Client: My target is pyrroloquinoline quinone biosynthesis protein D from Methylacidiphilum: MEGAELKRVEIPDWICYERFENEMILLDPTTWNYYRLDSYGGVLWEKLSSLKGDVEALKRWVGEHFDGDPRQMQSDIDRFVKQLIESGLLLLPSDLDRVQCK

My starting binder is this nanobody: DVQLVESGGGLVQPGGSLRLSCAASGFTFSDYVMSWFRQAPGKEREFIGAIKSDEDNIYYAVSEKGRFTISRDNSKNTLYLQMNSLRPEDTAVYYCAAVDESRWPTSDNVDEYWGQGTLVTVSS

How does it sit?

Consultant: The structures and binding changes all come from computer predictions, not measurements. Numbering runs sequentially along each chain, without an antibody scheme.

In the binder's CDR3 loop, Trp104 and Pro105 rest on target Tyr40, Asp111 forms a salt bridge with target Arg36, and Glu112 meets target Ser39. From CDR2, Lys52 and Tyr59 engage target Asp76, while the framework lies along target His65 to Asp67. Each mutant is compared with its parent, the best design so far.

Client: Binder Asn109 only grazes target Tyr34, Tyr35 and Arg36. Would Asn109 to Ile mature affinity?

Consultant: No, it erodes predicted affinity. No reliable pose emerges, and such faint contacts don't explain the loss.

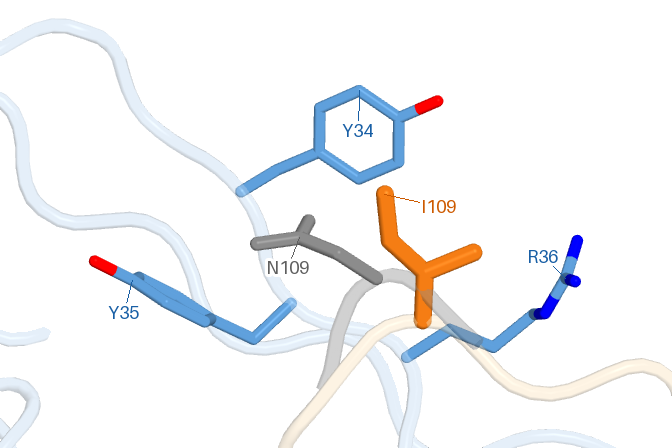
Asn109 to Ile, with the old side chain gray, the new one orange, and target Tyr34, Tyr35 and Arg36 blue. The close-ups each come from a single predicted structure, whose polar contacts are dashed; the discussion ignores those that don't recur across predictions.

Client: Binder Glu112 lies against the like-charged target Asp38 and hydrogen bonds to Ser39's backbone and side chain. Does Glu112 to Arg favour binding?

Consultant: It strongly disfavours predicted binding, leaving the pose uncertain. A positive charge near Asp38 looks attractive, but the carboxylate's ability to accept hydrogen bonds from Ser39 probably matters more.

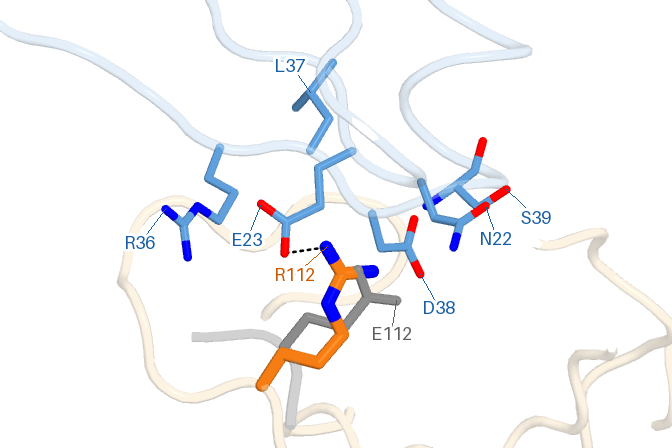
Glu112 to Arg near target Arg36, Asp38 and Ser39.

Client: Binder Thr106 makes a backbone hydrogen bond to target Asp38. Thr106 to Glu: good idea or bad?

Consultant: Bad idea; predicted binding drops. The new contacts are unclear, though a longer, acidic side chain may fit poorly beside Asp38.

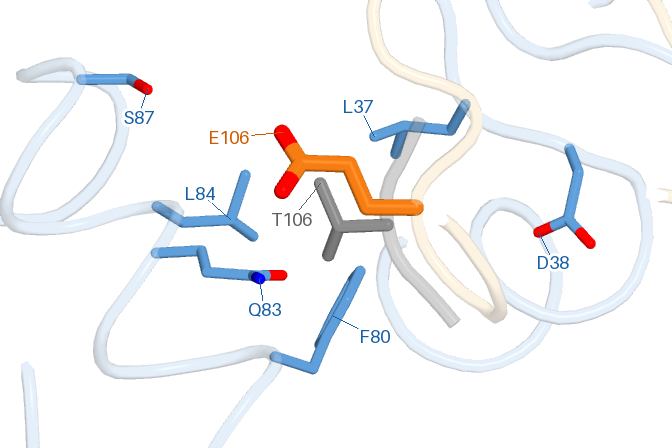
Thr106 to Glu near target Leu37, Asp38 and Phe80.

Client: What's Glu112 to Thr likely to do, given the glutamate's bonds to target Ser39?

Consultant: Likely diminish binding greatly, with no dependable pose predicted. Threonine removes the repulsion with target Asp38, but is presumably too short to keep those bonds.

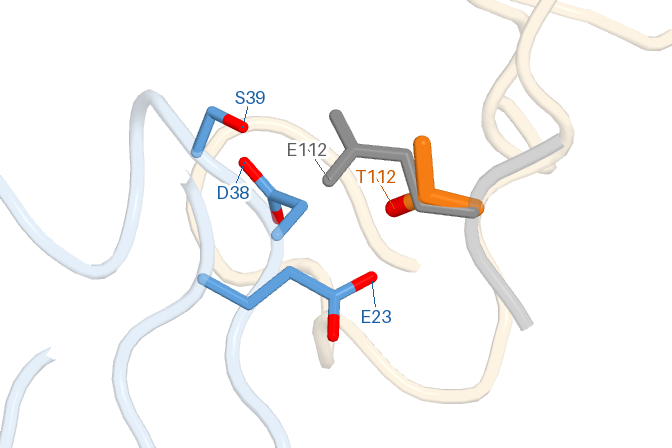
Glu112 to Thr, overlaid on the parent's pose, with target Asp38 and Ser39.

Client: Binder Tyr59 rests against target Tyr40 and Met73 and hydrogen bonds to Asp76. Would Tyr59 to Lys be affinity-maturing?

Consultant: No, computed affinity erodes sharply, and the placement is uncertain. Lysine could in principle pair with Asp76, but its slim, flexible chain may be a poor substitute for the ring.

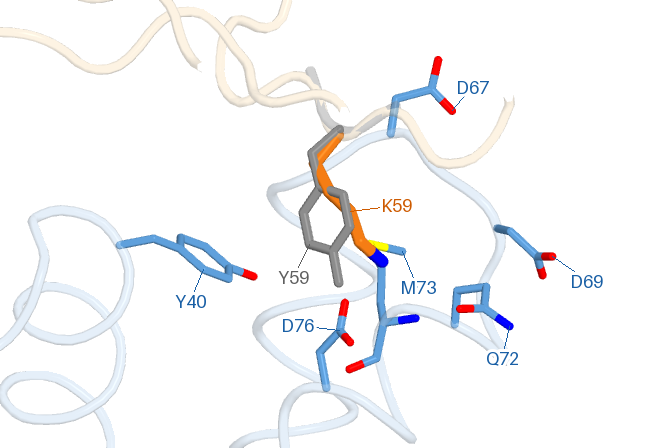
Tyr59 to Lys, overlaid on the parent's pose, with target Tyr40, Met73 and Asp76.

Client: Binder Ile58 just brushes target Asp67 and Gly68. Does Ile58 to Arg favour or disfavour binding?

Consultant: It heavily disfavours modelled binding and gives no trustworthy pose. The contacts don't account for that; perhaps isoleucine supports the nanobody's own structure around CDR2.

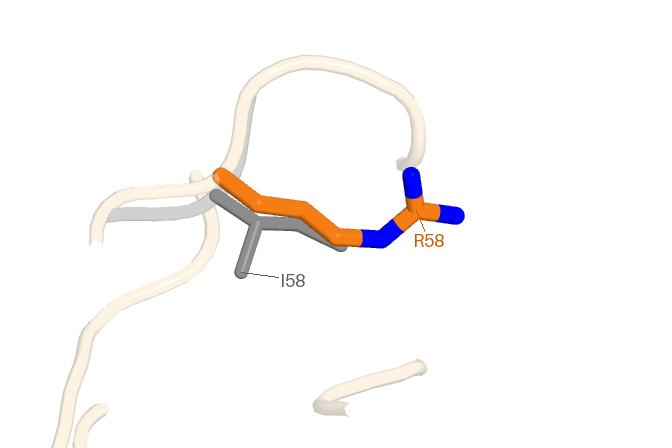
Ile58 to Arg, with no target residue close enough to draw.

Client: Back to the tyrosine touching target Tyr40, Met73 and Asp76. Is Tyr59 to Arg a good idea or a bad one?

Consultant: Good idea: predicted affinity rises, and this mutant becomes the parent. Arg59 still lies against Tyr40 and Met73, hydrogen bonds to Tyr40 and forms a salt bridge with Asp76. Binder Phe47 and Asn109 gain packing, while Asn57 loosens from target Gln72. Since lysine fares badly, charge alone seems insufficient; arginine's flat guanidinium group may stand in for the ring.

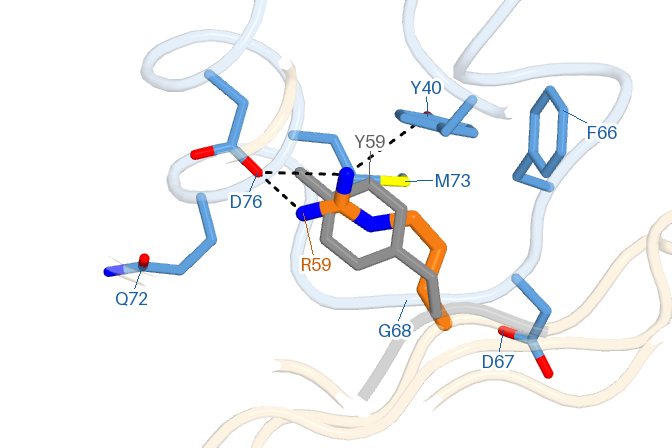
Tyr59 to Arg among target Tyr40, Met73 and Asp76.

Client: Now binder Asn57 skims target Gln72, Arg59 pairs with Asp76, and Thr106 touches and bonds to Asp38. What are Asn57 to Thr, Arg59 to Tyr and Thr106 to Pro likely to do together?

Consultant: Likely diminish binding severely, with no clear pose predicted. Proline lacks a backbone NH and might disrupt the bond to Asp38, but the three effects can't be separated.

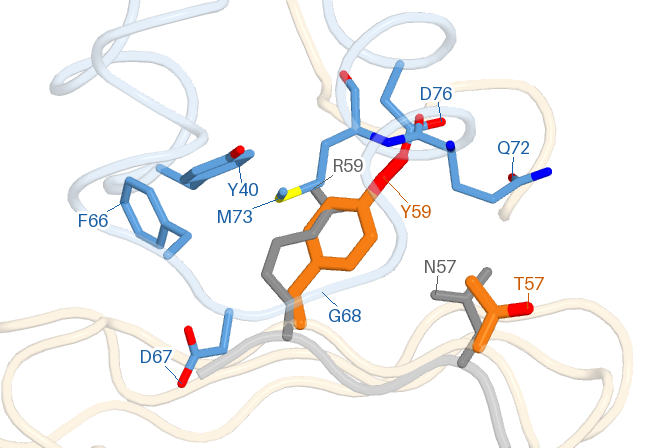
Arg59 to Tyr and Asn57 to Thr near target Tyr40, Gln72 and Asp76.

Client: With Asn57 hardly reaching target Gln72, would Asn57 to Arg mature affinity?

Consultant: No, expected affinity falls steeply, and the pose is unresolved. That light contact explains little, though another positive charge near binder Lys52 and Arg59 may be unwelcome.

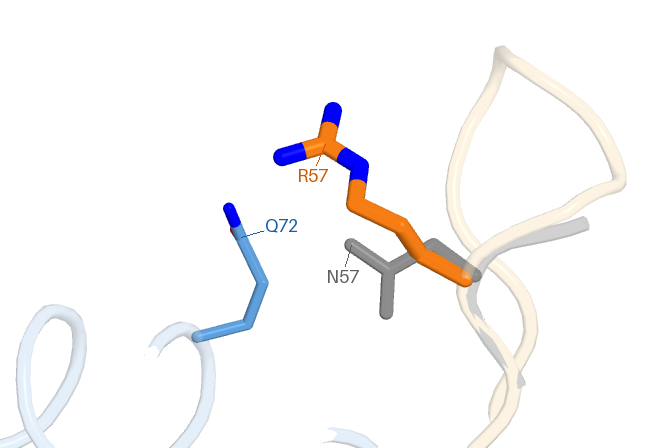
Asn57 to Arg, overlaid on the parent's pose, with target Gln72.

Client: Comment on Asn57 to Thr, Arg59 to Val and Asp111 to Trp together. Asn57 brushes target Gln72, while Arg59 and Asp111 form salt bridges with target Asp76 and Arg36.

Consultant: The combination strongly disfavours predicted binding, with no credible pose. Neither valine nor tryptophan can keep a salt bridge, a plausible cause, although no single replacement can be blamed.

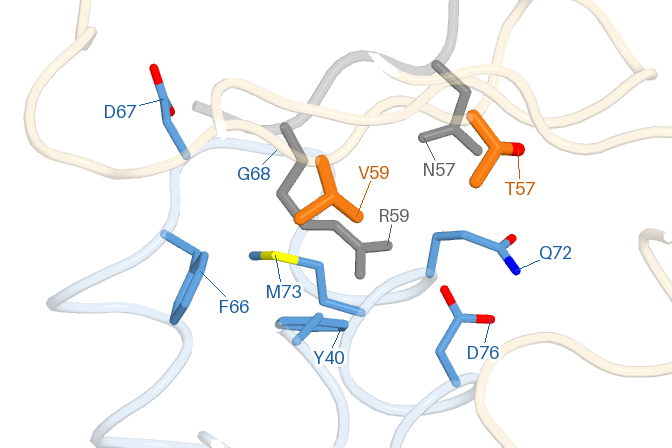
Arg59 to Val and Asn57 to Thr near target Tyr40, Gln72 and Asp76.

Client: Binder Pro105 nestles among target Tyr40, Leu44, Asp76 and Phe80. Pro105 to His: good idea or bad?

Consultant: Bad idea; computed binding drops a long way. The pose is uncertain, but a compact, nonpolar ring probably suits this mostly hydrophobic pocket better than a larger, polar one.

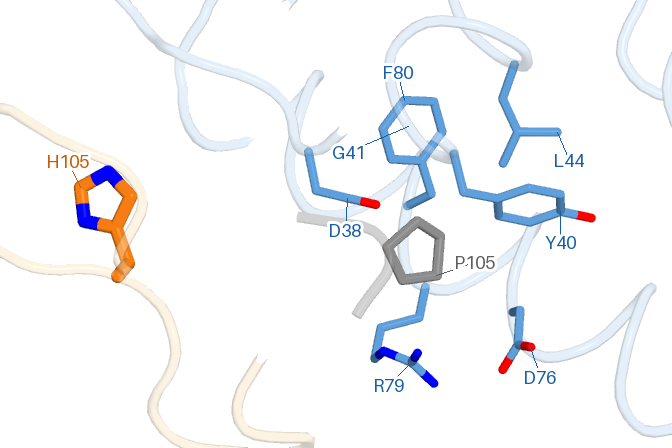
Pro105 to His, overlaid on the parent's pose, with target Tyr40, Leu44 and Phe80.

Client: What are Arg59 to Tyr, Thr106 to Gly and Asp108 to Pro likely to do? Arg59 pairs with target Asp76, Thr106 bonds to Asp38, and Asp108 only grazes Arg36.

Consultant: They're predicted to enhance binding greatly, so all three carry forward into the new parent. Pro108 settles against target Tyr35, Leu37, Leu84 and Leu89. Gly106 keeps the backbone bond to Asp38, and Tyr59 resumes its original contacts. Binder Glu101 gains a backbone bond to target Arg79, while Ser107 lets go of target Gln83 and Leu84.

Covering that hydrophobic patch with proline is a plausible reason, perhaps with glycine letting the loop adjust, but no mutant isolates either replacement.

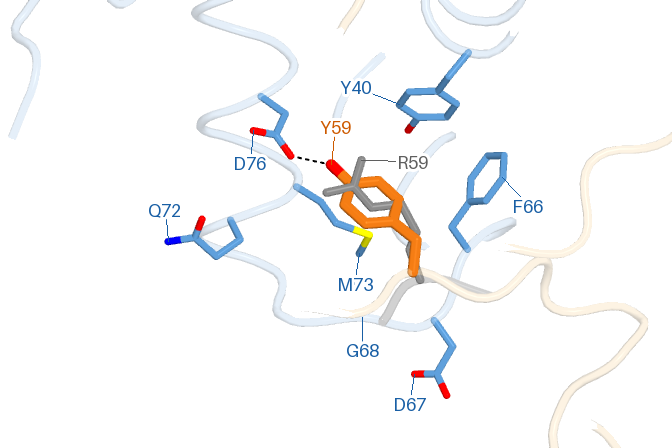
Arg59 to Tyr beside target Tyr40, Met73 and Asp76.

Client: Binder Ser102, Gly106 and Asn109 now make backbone bonds to target Arg79, Asp38 and Arg36 respectively, and Asn109 also rests on Tyr35. Would Ser102 to Glu, Gly106 to Leu and Asn109 to Asp mature affinity?

Consultant: No, together they erode predicted affinity badly, leaving no reliable pose. Leucine may crowd the loop, and aspartate cannot donate a side-chain hydrogen bond as asparagine can, but their shares are unknown.

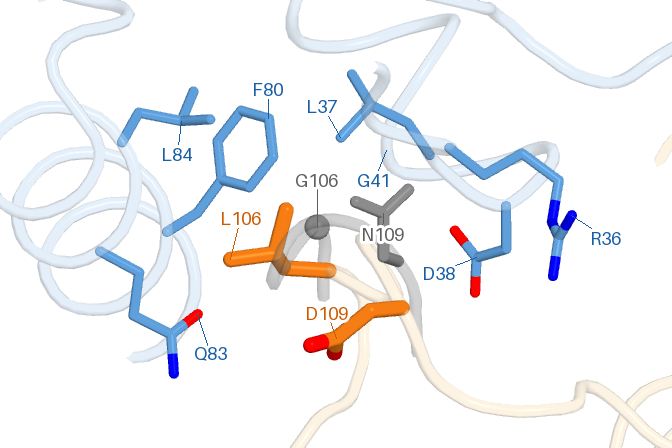
Gly106 to Leu and Asn109 to Asp near target Arg36, Leu37 and Asp38.

Client: Do Ile58 to Leu, Pro105 to His and Asn109 to Phe favour binding? Ile58 skims target Asp67 and Gly68, Pro105 sits by Tyr40 and bonds to Gln83, and Asn109 holds Arg36's backbone.

Consultant: They strongly disfavour modelled binding. Leu58 stays peripheral, and His105 touches target Tyr40 and Phe80, with a backbone bond to Asp38. Phe109 loses the Arg36 bonds, and binder Pro108 leaves target Leu37 and Leu89. This suggests that part of CDR3 is unseated.

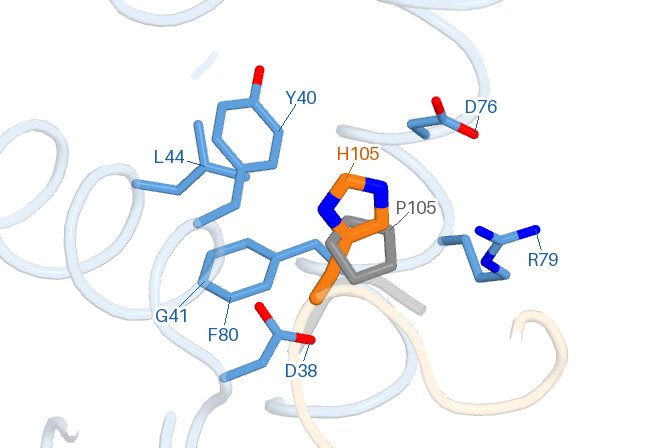
Pro105 to His in the triple mutant, near target Asp38, Tyr40 and Phe80.

Client: And Pro105 to His alone in this parent, where proline contacts target Tyr40, Leu44, Asp76 and Gln83: good idea or bad?

Consultant: Bad idea; predicted binding drops sharply. His105 occupies the pocket and makes backbone bonds to target Asp38 and Gly41. Yet despite some gains elsewhere, binder Glu101 and Gly106 lose their backbone bonds, and Pro108 slips off target Leu37. Histidine seems to fit at the surrounding loop's expense.

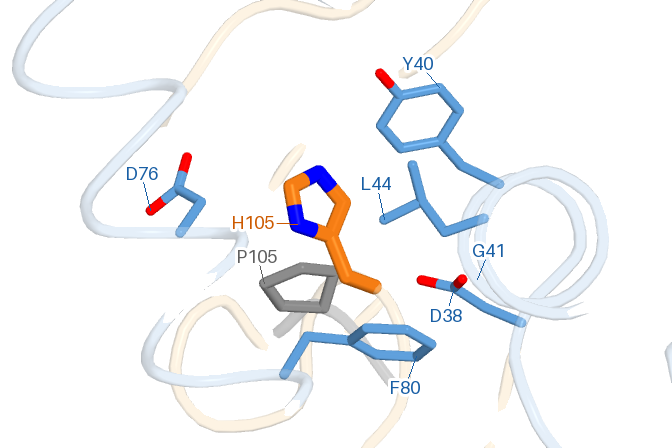
Pro105 to His among target Asp38, Tyr40, Gly41 and Leu44.

Client: Binder Glu112 still lies against target Asp38 and bonds to Ser39. What's Glu112 to Tyr likely to do?

Consultant: Likely diminish binding greatly, by the prediction. Tyr112 touches and hydrogen bonds to Asp38, but the Ser39 bonds vanish, as do those from binder Glu101 and Pro105 to target Arg79 and Gln83. As with arginine and threonine, removing the repulsion apparently can't repay losing the carboxylate's grip.

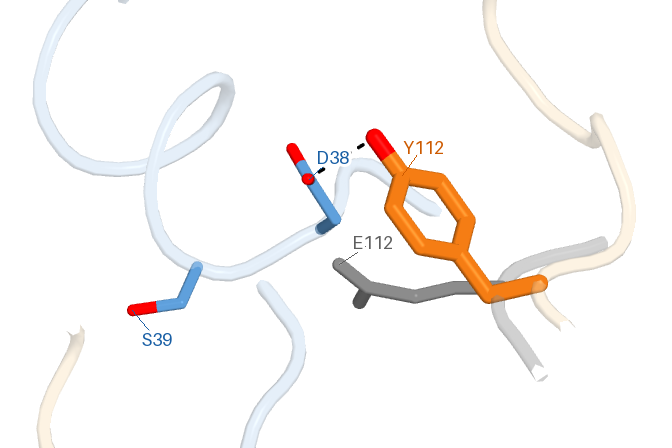
Glu112 to Tyr beside target Asp38 and Ser39.

Client: Which design comes out best?

Consultant: The one carrying Thr106 to Gly and Asp108 to Pro, with Tyr59 restored: DVQLVESGGGLVQPGGSLRLSCAASGFTFSDYVMSWFRQAPGKEREFIGAIKSDEDNIYYAVSEKGRFTISRDNSKNTLYLQMNSLRPEDTAVYYCAAVDESRWPGSPNVDEYWGQGTLVTVSS

Its predicted binding is far better than the start's, and its interface is modelled with confidence.

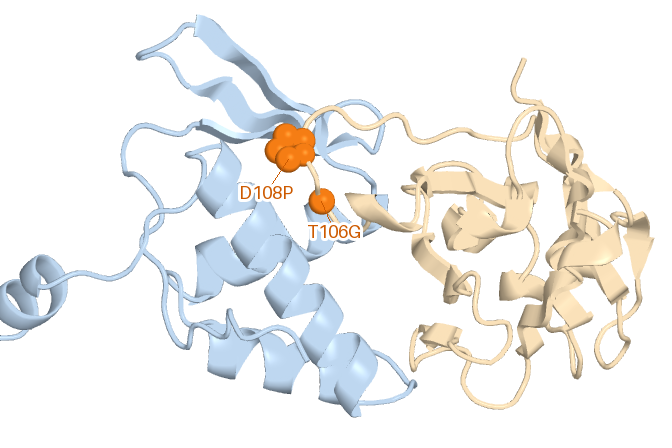
The final complex, with the target pale blue, the binder pale orange and side chains that differ from the start as orange spheres.

Client: So what does this target want from a binder?

Consultant: The predictions favour a closely fitted CDR3, with compact Pro105 against target Tyr40 and Leu44, and Gly106 together with Pro108, which covers the hydrophobic patch around target Leu37 and Leu84. Polar anchors follow: Asn109's amide at the backbone of target Arg36, acidic Asp111 at its side chain, and Glu112's carboxylate at target Ser39.

In CDR2, they favour a flat, hydrogen-bonding side chain at position 59, reaching target Tyr40, Met73 and Asp76. Arginine beats tyrosine in the starting design but is untested alongside Gly106 and Pro108.

They argue against histidine at 105, lysine at 59, arginine at 57 or 58, isoleucine at 109 and probably bulk at 106. They also warn against replacing Glu112 merely because a like charge sits beside it.